# Reading a binder interface: a phasin family protein from Marinobacter

Target sequence: MDNDLIDSVHEKSRELVERATRFNETLFEQFTKATELQVLTFRRYADAAVEQARKVGDVKSLDDLKELSEEQARDFKAMSDQFCADWEAWQEYFFKAREQMHHLFDEEH

Starting design, the first incumbent: GDFFEDFIDDFFEFFIRSFFHFFAALLHGYQIYMIILQIVALLRLLGRIIPRLRDGDPDPDDEEEEKEIKKLKKLLAKIEKEAKKALKKLKQ

Structures and binding outcomes alike are computed: models generate each interface and predict from it how well the mutant binds, and nothing here is measured.

## 1. Phe15→Gly

Should Phe15→Gly be avoided?

Result: Not necessarily; predicted binding is about the same, and the incumbent stays. Phe15 sits on the binder's first helix and packs against the target's Phe31, Ala34 and Phe94. Gly15 has no side chain and keeps no lasting contact with the target. The lost contacts alone would suggest a penalty. Perhaps none appears because the binder's Ile16 and Phe19 also cover Phe94.

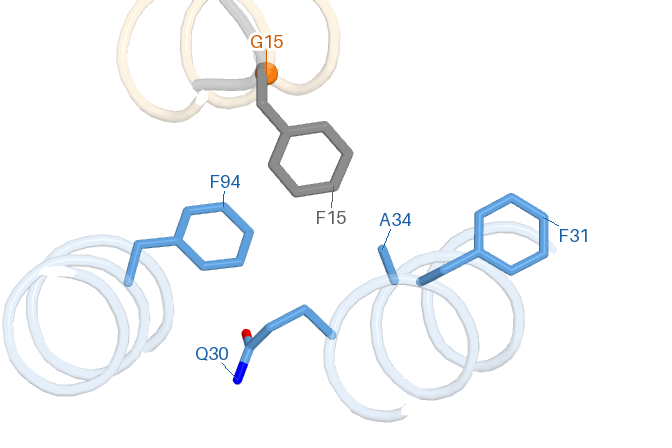
Close-up of Phe15→Gly, with the old side chain in gray, the new one in orange, and target residues Gln30, Phe31, Ala34 and Phe94 in blue. Here and below, any dashes link polar atoms that lie close in one sampled model; the discussion ignores those that don't recur across predictions.

## 2. Tyr30→Asn + Leu37→Val

Would Tyr30→Asn + Leu37→Val be considered an affinity-maturing change?

Result: No, it is predicted to erode affinity, so the incumbent stays. Both residues are on the first helix. Tyr30 packs on the target's Tyr45, Ala48, Ala49 and Met79, and both packs on and hydrogen-bonds to Asp75. Leu37 packs on Gln52, Ala53 and Val56. The mutant's interface is not modelled reliably enough to list new contacts. A likely reason is that both replacements are smaller and fill less of this surface, but the pair cannot be separated.

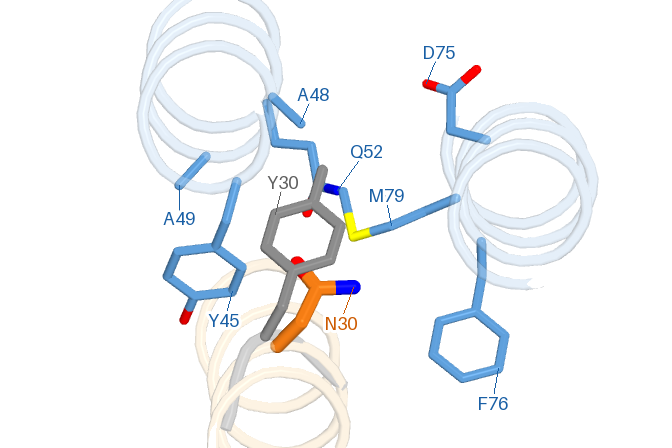
Close-up of Tyr30→Asn with target residues Tyr45, Ala48, Ala49, Gln52, Asp75, Phe76 and Met79.

## 3. Ile8→Asp + Asp9→Asn

Classify the Ile8→Asp + Asp9→Asn mutant as affinity-enhancing, affinity-reducing, or neutral toward the target.

Result: Affinity-reducing, by prediction; the incumbent stays. Near the start of the first helix, Ile8 packs on the target's Phe23, Met101, His102 and Phe105, while Asp9 hydrogen-bonds to His102. No trustworthy placement emerges for either new side chain. Asp8 probably suits this largely apolar patch poorly because it is charged, though Asn9 may share the blame.

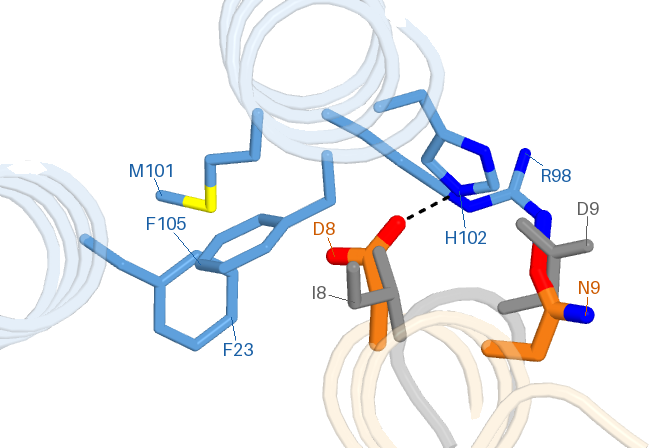
Close-up of Ile8→Asp and Asp9→Asn with target residues Phe23, Arg98, Met101, His102 and Phe105.

## 4. Phe15→Gly + Leu72→Phe

If we make Phe15→Gly + Leu72→Phe, do we lose affinity?

Result: No, predicted affinity is roughly kept, and the incumbent stays. Gly15 again gives up Phe15's packing on the target's Phe31, Ala34 and Phe94. On the binder's second helix, Phe72 rests on the target's Leu62, just as Leu72 does. Elsewhere, the binder's Arg48 loses its packing on Lys60. Phe72 is apolar like leucine, which may be why the swap costs nothing visible.

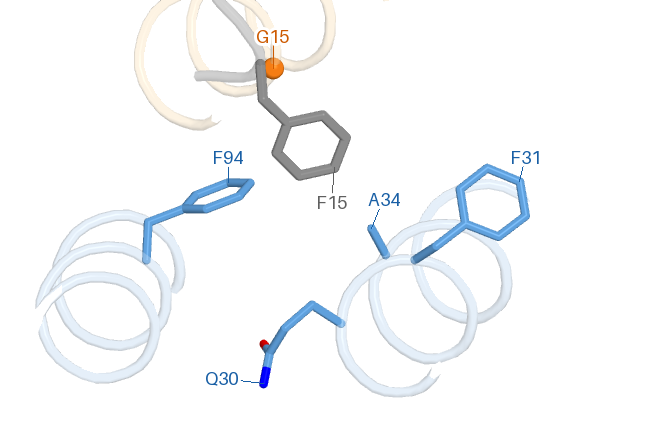
Close-up of Phe15→Gly with target residues Gln30, Phe31, Ala34 and Phe94.

## 5. Tyr33→Phe + Leu72→Gln

Should I expect Tyr33→Phe + Leu72→Gln to boost binding?

Result: No, expect no real change; the prediction is about level and the incumbent stays. Tyr33, on the first helix, packs on the target's Ala49 and hydrogen-bonds to its backbone. Phe33 keeps the packing but not the hydrogen bond. Gln72 still touches Leu62. The binder's Ile79 gains packing on Leu65, while its Phe15 loses Phe31. The retained aromatic ring at position 33 may matter more than the hydroxyl, although a paired change cannot prove it.

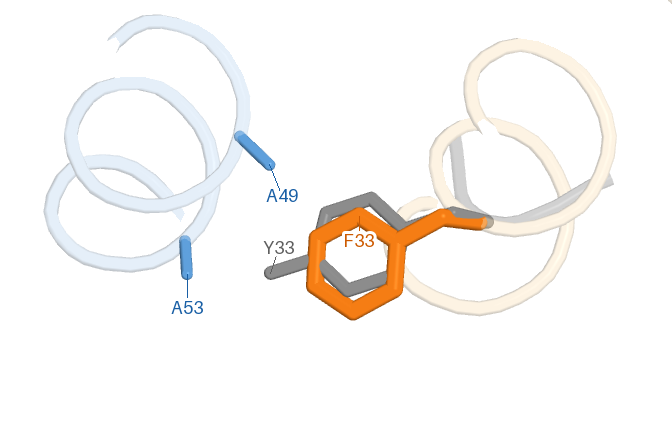
Close-up of Tyr33→Phe with target residues Ala49 and Ala53.

## 6. Gln38→His + Arg44→Gln

Can the Gln38→His + Arg44→Gln mutant out-bind the incumbent?

Result: No, it is predicted to fall short, and the incumbent stays. Gln38 hydrogen-bonds to the target's Gln72, and Arg44, further along the same helix, makes only slight contact with Val56 and Gly57. The mutant's contacts cannot be read with confidence. Losing the hydrogen bond of Gln38 is one plausible cost, but the contacts do not settle which change matters.

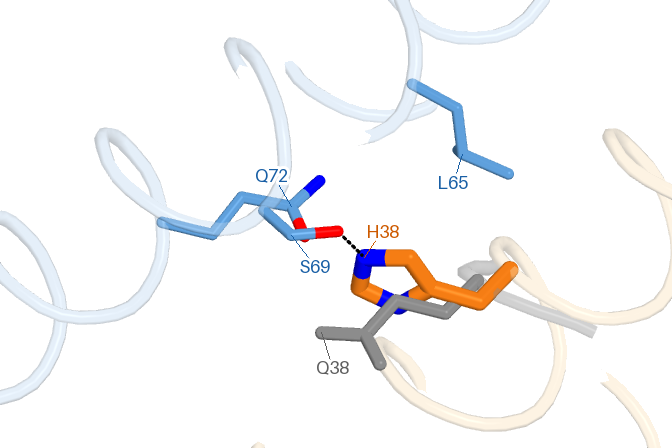
Close-up of Gln38→His with target residues Leu65, Ser69 and Gln72.

## 7. Glu5→Asp + Ala41→Trp

Should Glu5→Asp + Ala41→Trp be avoided?

Result: Yes, binding is predicted to drop; the incumbent stays. Glu5 packs on the target's His102 but lies near Asp106, which carries the same charge. Ala41, much further along the first helix, packs on Val59. Neither replacement gets a dependable placement. Tryptophan is far bulkier than alanine, so crowding at position 41 is a reasonable suspicion, not a demonstrated cause.

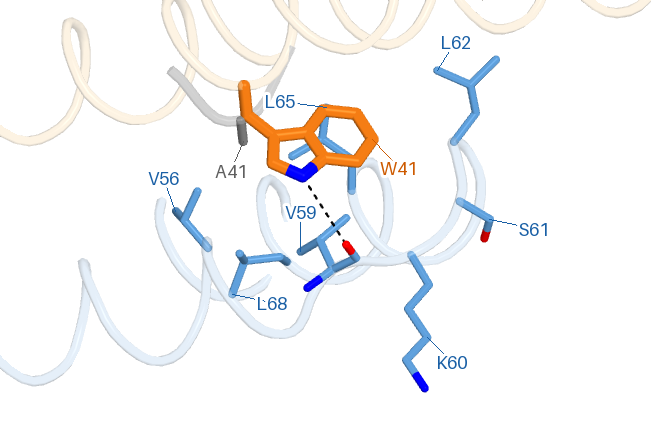
Close-up of Ala41→Trp with target residues Val56, Val59, Lys60, Ser61, Leu62, Leu65 and Leu68.

## 8. Tyr30→Phe + Leu37→Phe

Would Tyr30→Phe + Leu37→Phe be considered an affinity-maturing change?

Result: No, a large loss of affinity is predicted, and the incumbent stays. Phe30 lacks the hydroxyl of Tyr30, which in the incumbent hydrogen-bonds to the target's Asp75. Phe37 puts a bulkier ring where Leu37 packs on Gln52, Ala53 and Val56. With the new interface poorly resolved, either the missing hydroxyl or the added bulk could be responsible.

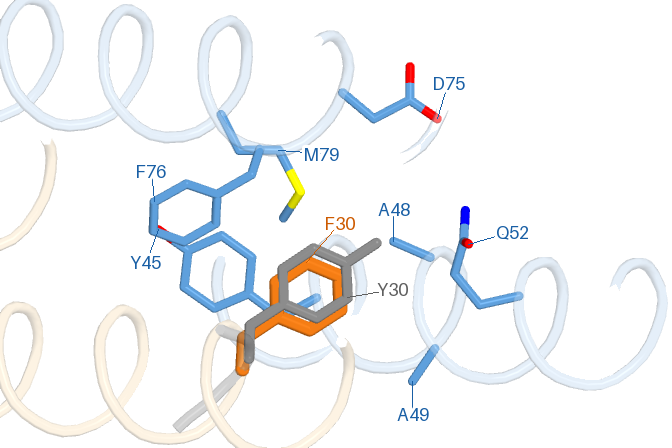
Close-up of Tyr30→Phe with target residues Tyr45, Ala48, Ala49, Gln52, Asp75, Phe76 and Met79.

## 9. Ala24→Val + Tyr30→Gly

Classify the Ala24→Val + Tyr30→Gly mutant as affinity-enhancing, affinity-reducing, or neutral toward the target.

Result: Affinity-reducing, the prediction says; the incumbent stays. Ala24 only grazes the target's Phe83, whereas Tyr30 packs on Tyr45, Ala48, Ala49, Asp75 and Met79. The new contacts remain uncertain. Gly30 has no side chain to replace that broad aromatic packing, which is the likelier source of the loss, though Val24 is not cleared.

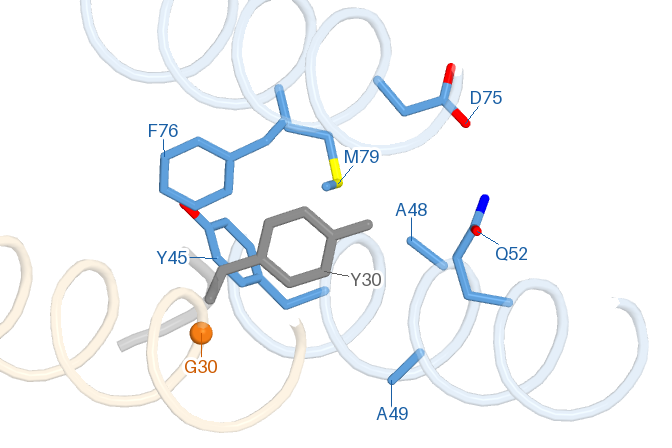
Close-up of Tyr30→Gly with target residues Tyr45, Ala48, Ala49, Gln52, Asp75, Phe76 and Met79.

## 10. Phe22→Tyr + Ala41→Leu

If we make Phe22→Tyr + Ala41→Leu, do we lose affinity?

Result: Yes, predicted affinity falls a long way, and the incumbent stays. Phe22 packs on the target's Gln38, and Ala41 packs on Val59. The model does not place the mutant's side chains convincingly. Leu41, like Trp41 before it, is larger than alanine, so limited room here is a fair inference. Tyr22 came along, however, and its share is unknown.

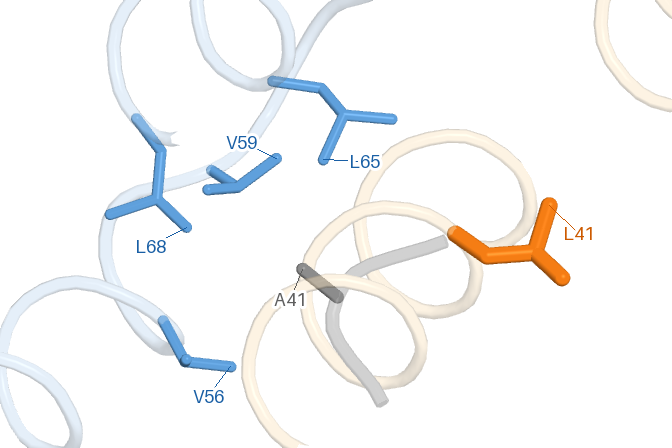
Close-up of Ala41→Leu, the mutant laid onto the earlier design's pose, with target residues Val56, Val59, Leu65 and Leu68.

## 11. Glu5→Asp + Phe23→Gln

Should I expect Glu5→Asp + Phe23→Gln to boost binding?

Result: Yes, a large boost is predicted, and this mutant becomes the incumbent. Asp5 still packs on the target's His102 and now hydrogen-bonds to it, with Asp106 still uncomfortably near. Phe23 packs on Thr41 and Phe83; Gln23 keeps Phe83, drops Thr41 and gains a hydrogen bond to the target's Gln38. The binder's Ile8 and Phe15 lose packing on Phe23 and Phe31. The new polar contacts may explain the gain, but the two changes share the credit. Asp5 also appears in the weaker mutant with Trp41, so it does not guarantee improvement.

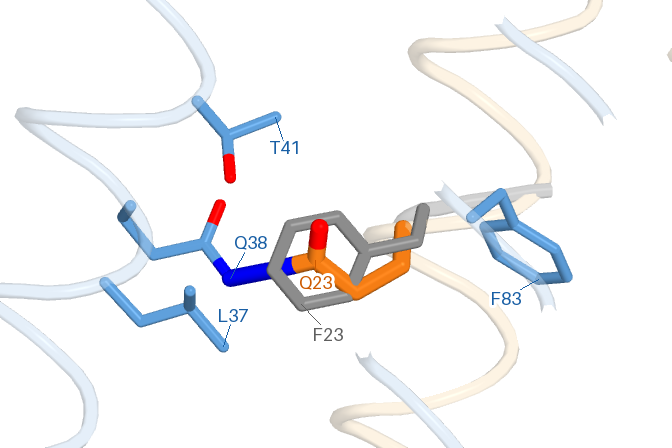
Close-up of Phe23→Gln with target residues Leu37, Gln38, Thr41 and Phe83.

## 12. Ala24→Tyr + Gln31→Arg

Can the Ala24→Tyr + Gln31→Arg mutant out-bind the incumbent?

Result: Yes, it is predicted to bind better, and it takes over as the incumbent. Position 24 stays packed on the target's Phe83, and position 31 on Phe76. Elsewhere, the binder's Gln38 gains packing on Ser69, Arg44 a hydrogen bond to the backbone of Val56, and Lys71 a salt bridge with Asp63. Tyr30 loses Asp75, and Arg48 loses Lys60. Tyr24 offers Phe83 a larger, aromatic surface, which may help; Arg31's part is not isolated.

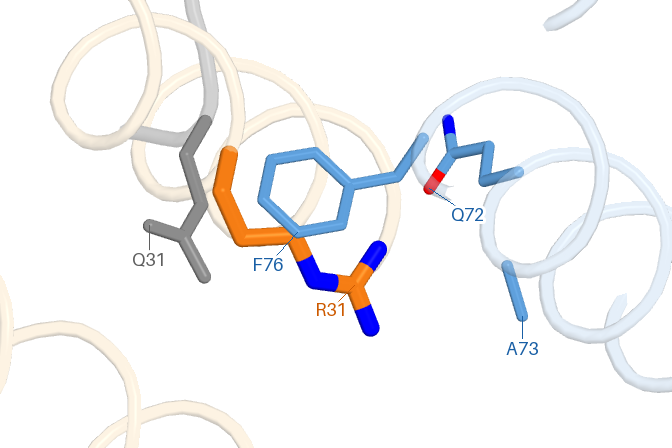
Close-up of Gln31→Arg with target residues Gln72, Ala73 and Phe76.

## 13. Tyr30→Phe

Should Tyr30→Phe be avoided?

Result: No, on its own it is predicted to improve binding, and it becomes the incumbent. Tyr30 packs on the target's Tyr45, Ala48, Ala49 and Met79, with no hydrogen bond to Asp75 in this version of the design. Phe30 keeps all four and adds Gln52. The binder's Met34 also gains packing on Gln52 and a hydrogen bond from its backbone to Gln72, while Phe19 loses Gln38. Removing a hydroxyl that has no listed partner probably suits this mostly apolar site. The earlier loss with Phe37 therefore need not be blamed on Phe30.

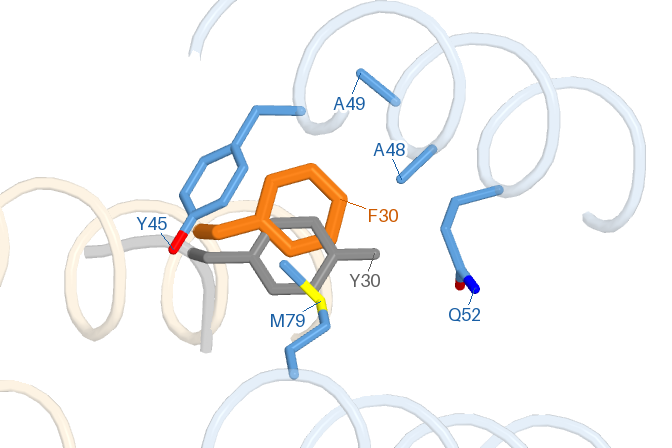
Close-up of Tyr30→Phe with target residues Tyr45, Ala48, Ala49, Gln52 and Met79.

## 14. Phe30→Tyr + Met34→Phe

Would Phe30→Tyr + Met34→Phe be considered an affinity-maturing change?

Result: No, affinity is predicted to erode badly, and the incumbent stays. Tyr30 hydrogen-bonds to the backbone of the target's Tyr45 but loses Ala48, Gln52 and Met79. Phe34 still packs on Gln52, Gln72, Asp75 and Phe76, without the backbone hydrogen bond to Gln72. The binder's Gln38 gains a hydrogen bond to Ser69, but Arg44 loses the one to Val56, Lys71 its salt bridge with Asp63, and Leu75 its packing on Leu62. The reduced packing at position 30 may contribute; the effect of Phe34 is not isolated.

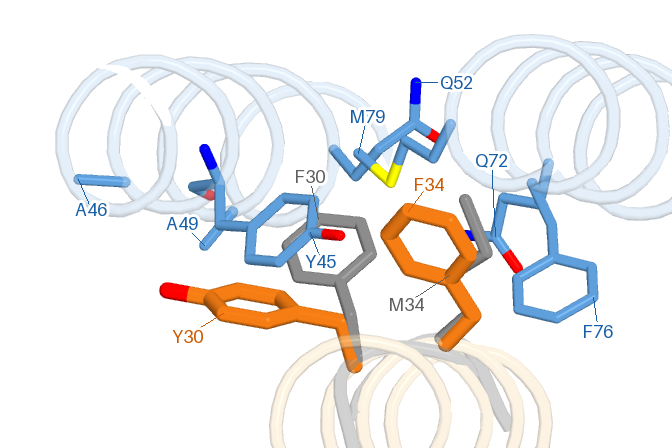
Close-up of Phe30→Tyr and Met34→Phe with target residues Tyr45, Ala46, Ala49, Gln52, Gln72, Phe76 and Met79.

## 15. Phe19→Tyr + Leu26→Phe

Classify the Phe19→Tyr + Leu26→Phe mutant as affinity-enhancing, affinity-reducing, or neutral toward the target.

Result: Neutral, as predicted, so the incumbent stays. Tyr19 keeps Phe19's packing on the target's Trp87, Trp90 and Phe94, and adds packing and a hydrogen bond to Gln38. Phe26 holds Phe42 but lets go of Tyr45, and the binder's Phe22 loses Gln38. These gains and losses may roughly cancel.

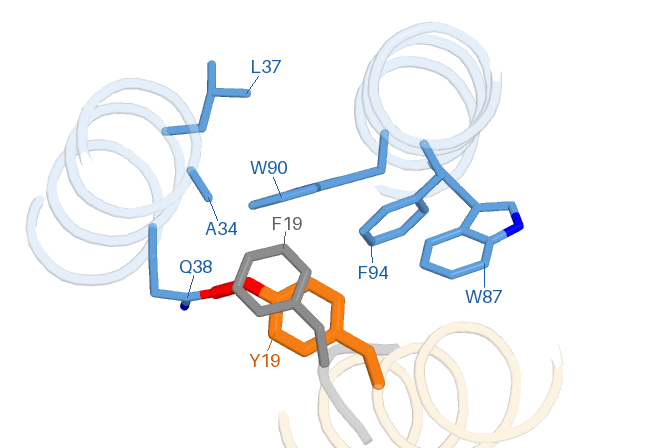
Close-up of Phe19→Tyr with target residues Ala34, Leu37, Gln38, Trp87, Trp90 and Phe94.

## 16. Phe19→Met + Leu27→Trp

If we make Phe19→Met + Leu27→Trp, do we lose affinity?

Result: Yes, a steep fall is predicted, and the incumbent stays. Met19 keeps the target's Trp87 and gains Ala34 and Gln38, but loses Trp90 and Phe94. Trp27 keeps Phe76 and Ser80 and adds Tyr45, yet loses Met79 and Phe83. Nearby, the binder's Tyr24 also loses Phe83, and Gln23 trades its hydrogen bond to Gln38 for packing on Thr41. The bulk of Trp27 may disturb its neighbors, but Met19 could contribute too.

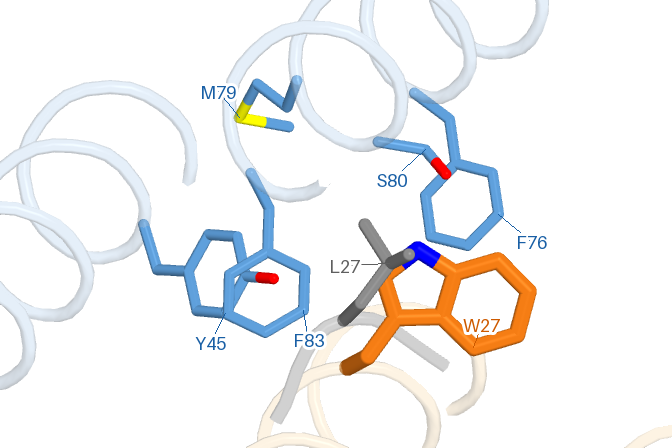
Close-up of Leu27→Trp with target residues Tyr45, Phe76, Met79, Ser80 and Phe83.

## 17. Tyr33→Asp

Should I expect Tyr33→Asp to boost binding?

Result: No, expect a sharp decline, according to the prediction; the incumbent stays. Tyr33 packs on the target's Ala49 and hydrogen-bonds to its backbone. Asp33 has no reliably modelled contacts. It is smaller, charged and not aromatic, so lost packing is the probable cause, which fits the level result when Phe33 kept the ring.

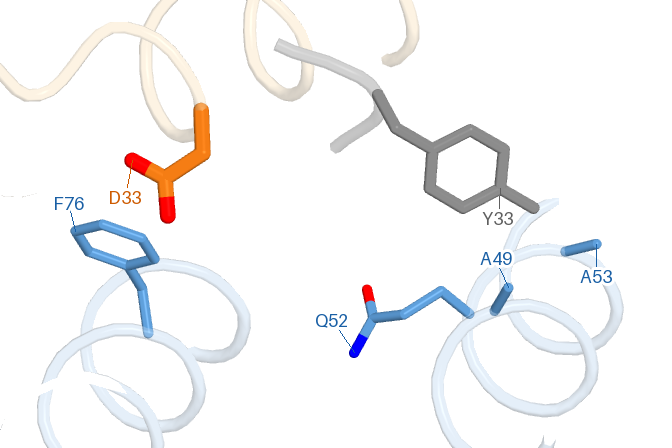
Close-up of Tyr33→Asp, the mutant laid onto the earlier design's pose, with target residues Ala49, Gln52, Ala53 and Phe76.

## 18. Phe4→Ile + Leu27→Trp

Can the Phe4→Ile + Leu27→Trp mutant out-bind the incumbent?

Result: No, it is predicted to fall far short, and the incumbent stays. Ile4 still packs on the target's Phe105. Trp27 keeps all of Leu27's contacts, Phe76, Met79, Ser80 and Phe83, and adds Tyr45. Those local contacts do not explain the loss. Elsewhere, the binder's Phe20 exchanges Phe83 for Trp90, Gln91 and Phe94, while Ile16 and Phe19 lose Trp87. The larger Trp27 may be displacing them, though Ile4 is also present.

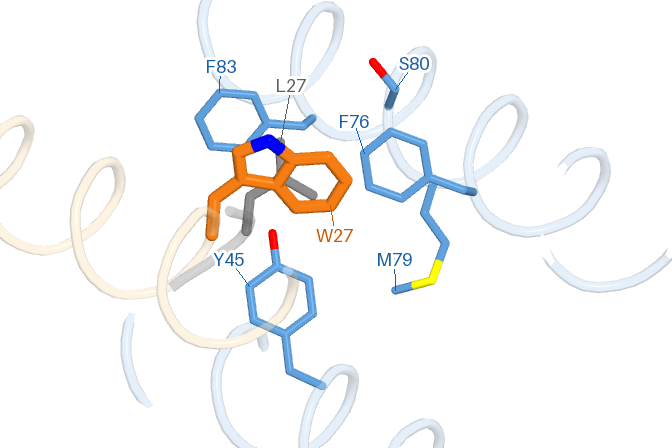
Close-up of Leu27→Trp with target residues Tyr45, Phe76, Met79, Ser80 and Phe83.

## 19. Leu27→Asp + Leu42→Val

Should Leu27→Asp + Leu42→Val be avoided?

Result: Yes, binding is predicted to drop severely, and the incumbent stays. Asp27 hydrogen-bonds to the target's Tyr45 and keeps Phe83, but loses Phe76, Met79 and Ser80. Val42 has only a faint contact with Leu65, where Leu42 packs. The binder's Phe30 also loses Gln52, and Tyr24 loses Phe83. A charged side chain probably fits poorly in the apolar surroundings of position 27, with Val42 a possible second cost.

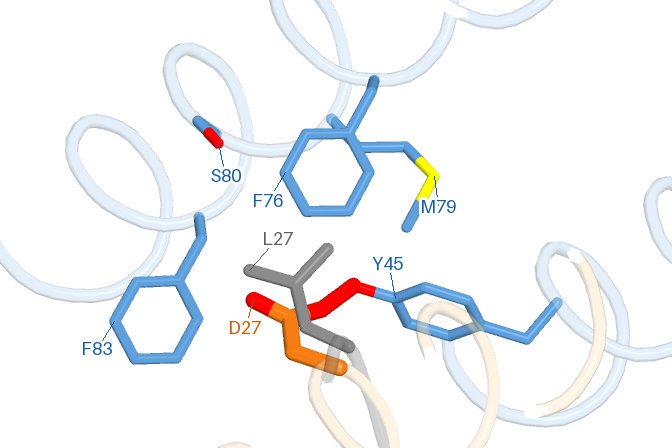
Close-up of Leu27→Asp with target residues Tyr45, Phe76, Met79, Ser80 and Phe83.

## The overall best

The best predicted design is the Tyr30→Phe mutant, which also carries Asp5, Gln23, Tyr24 and Arg31. It is predicted to bind far better than the starting design.

Final design: GDFFDDFIDDFFEFFIRSFFHFQYALLHGFRIYMIILQIVALLRLLGRIIPRLRDGDPDPDDEEEEKEIKKLKKLLAKIEKEAKKALKKLKQ

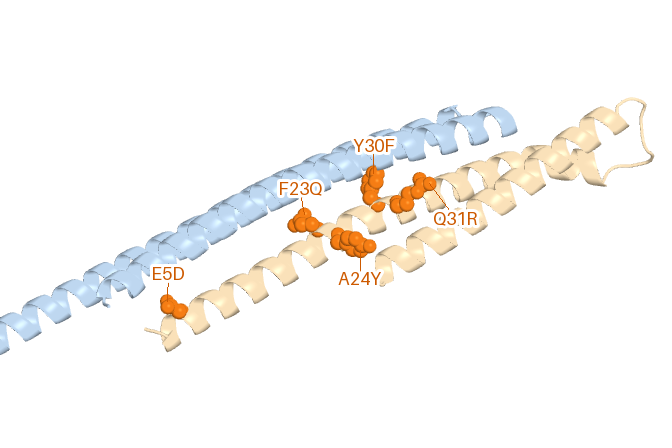
The whole final complex, with the target in pale blue, the binder in pale orange, and side chains that differ from the start shown as orange spheres.

## What this target wants from a binder

The predictions favor a long first helix with an apolar face. Position 30 wants an aromatic side chain against the target's Tyr45, Ala48, Ala49 and Met79, and phenylalanine does best in the final setting. Position 33 also wants a ring: aspartate alone is costly, while phenylalanine is tolerated in a pair. At position 27, leucine is the safest choice, since both tryptophan mutants and the aspartate mutant fall far behind, although each carries a second change.

Near the target's His102 and Arg98, acidic residues at positions 5 and 9 look suitable, while position 8 should probably stay apolar. Glutamine at 23 can reach the target's Gln38, and tyrosine at 24 and arginine at 31 sit well beside Phe83 and Phe76, but these arrived in pairs, so their separate worth is unknown.

Avoid enlarging alanine 41, where leucine and tryptophan both accompany losses. Keep leucine at 37 and methionine at 34, with the same caution about paired changes. Some positions are forgiving: Phe15 can become glycine, and Leu72 accepts phenylalanine or glutamine in level pairs. A contact in the model, then, is not always one that binding depends on.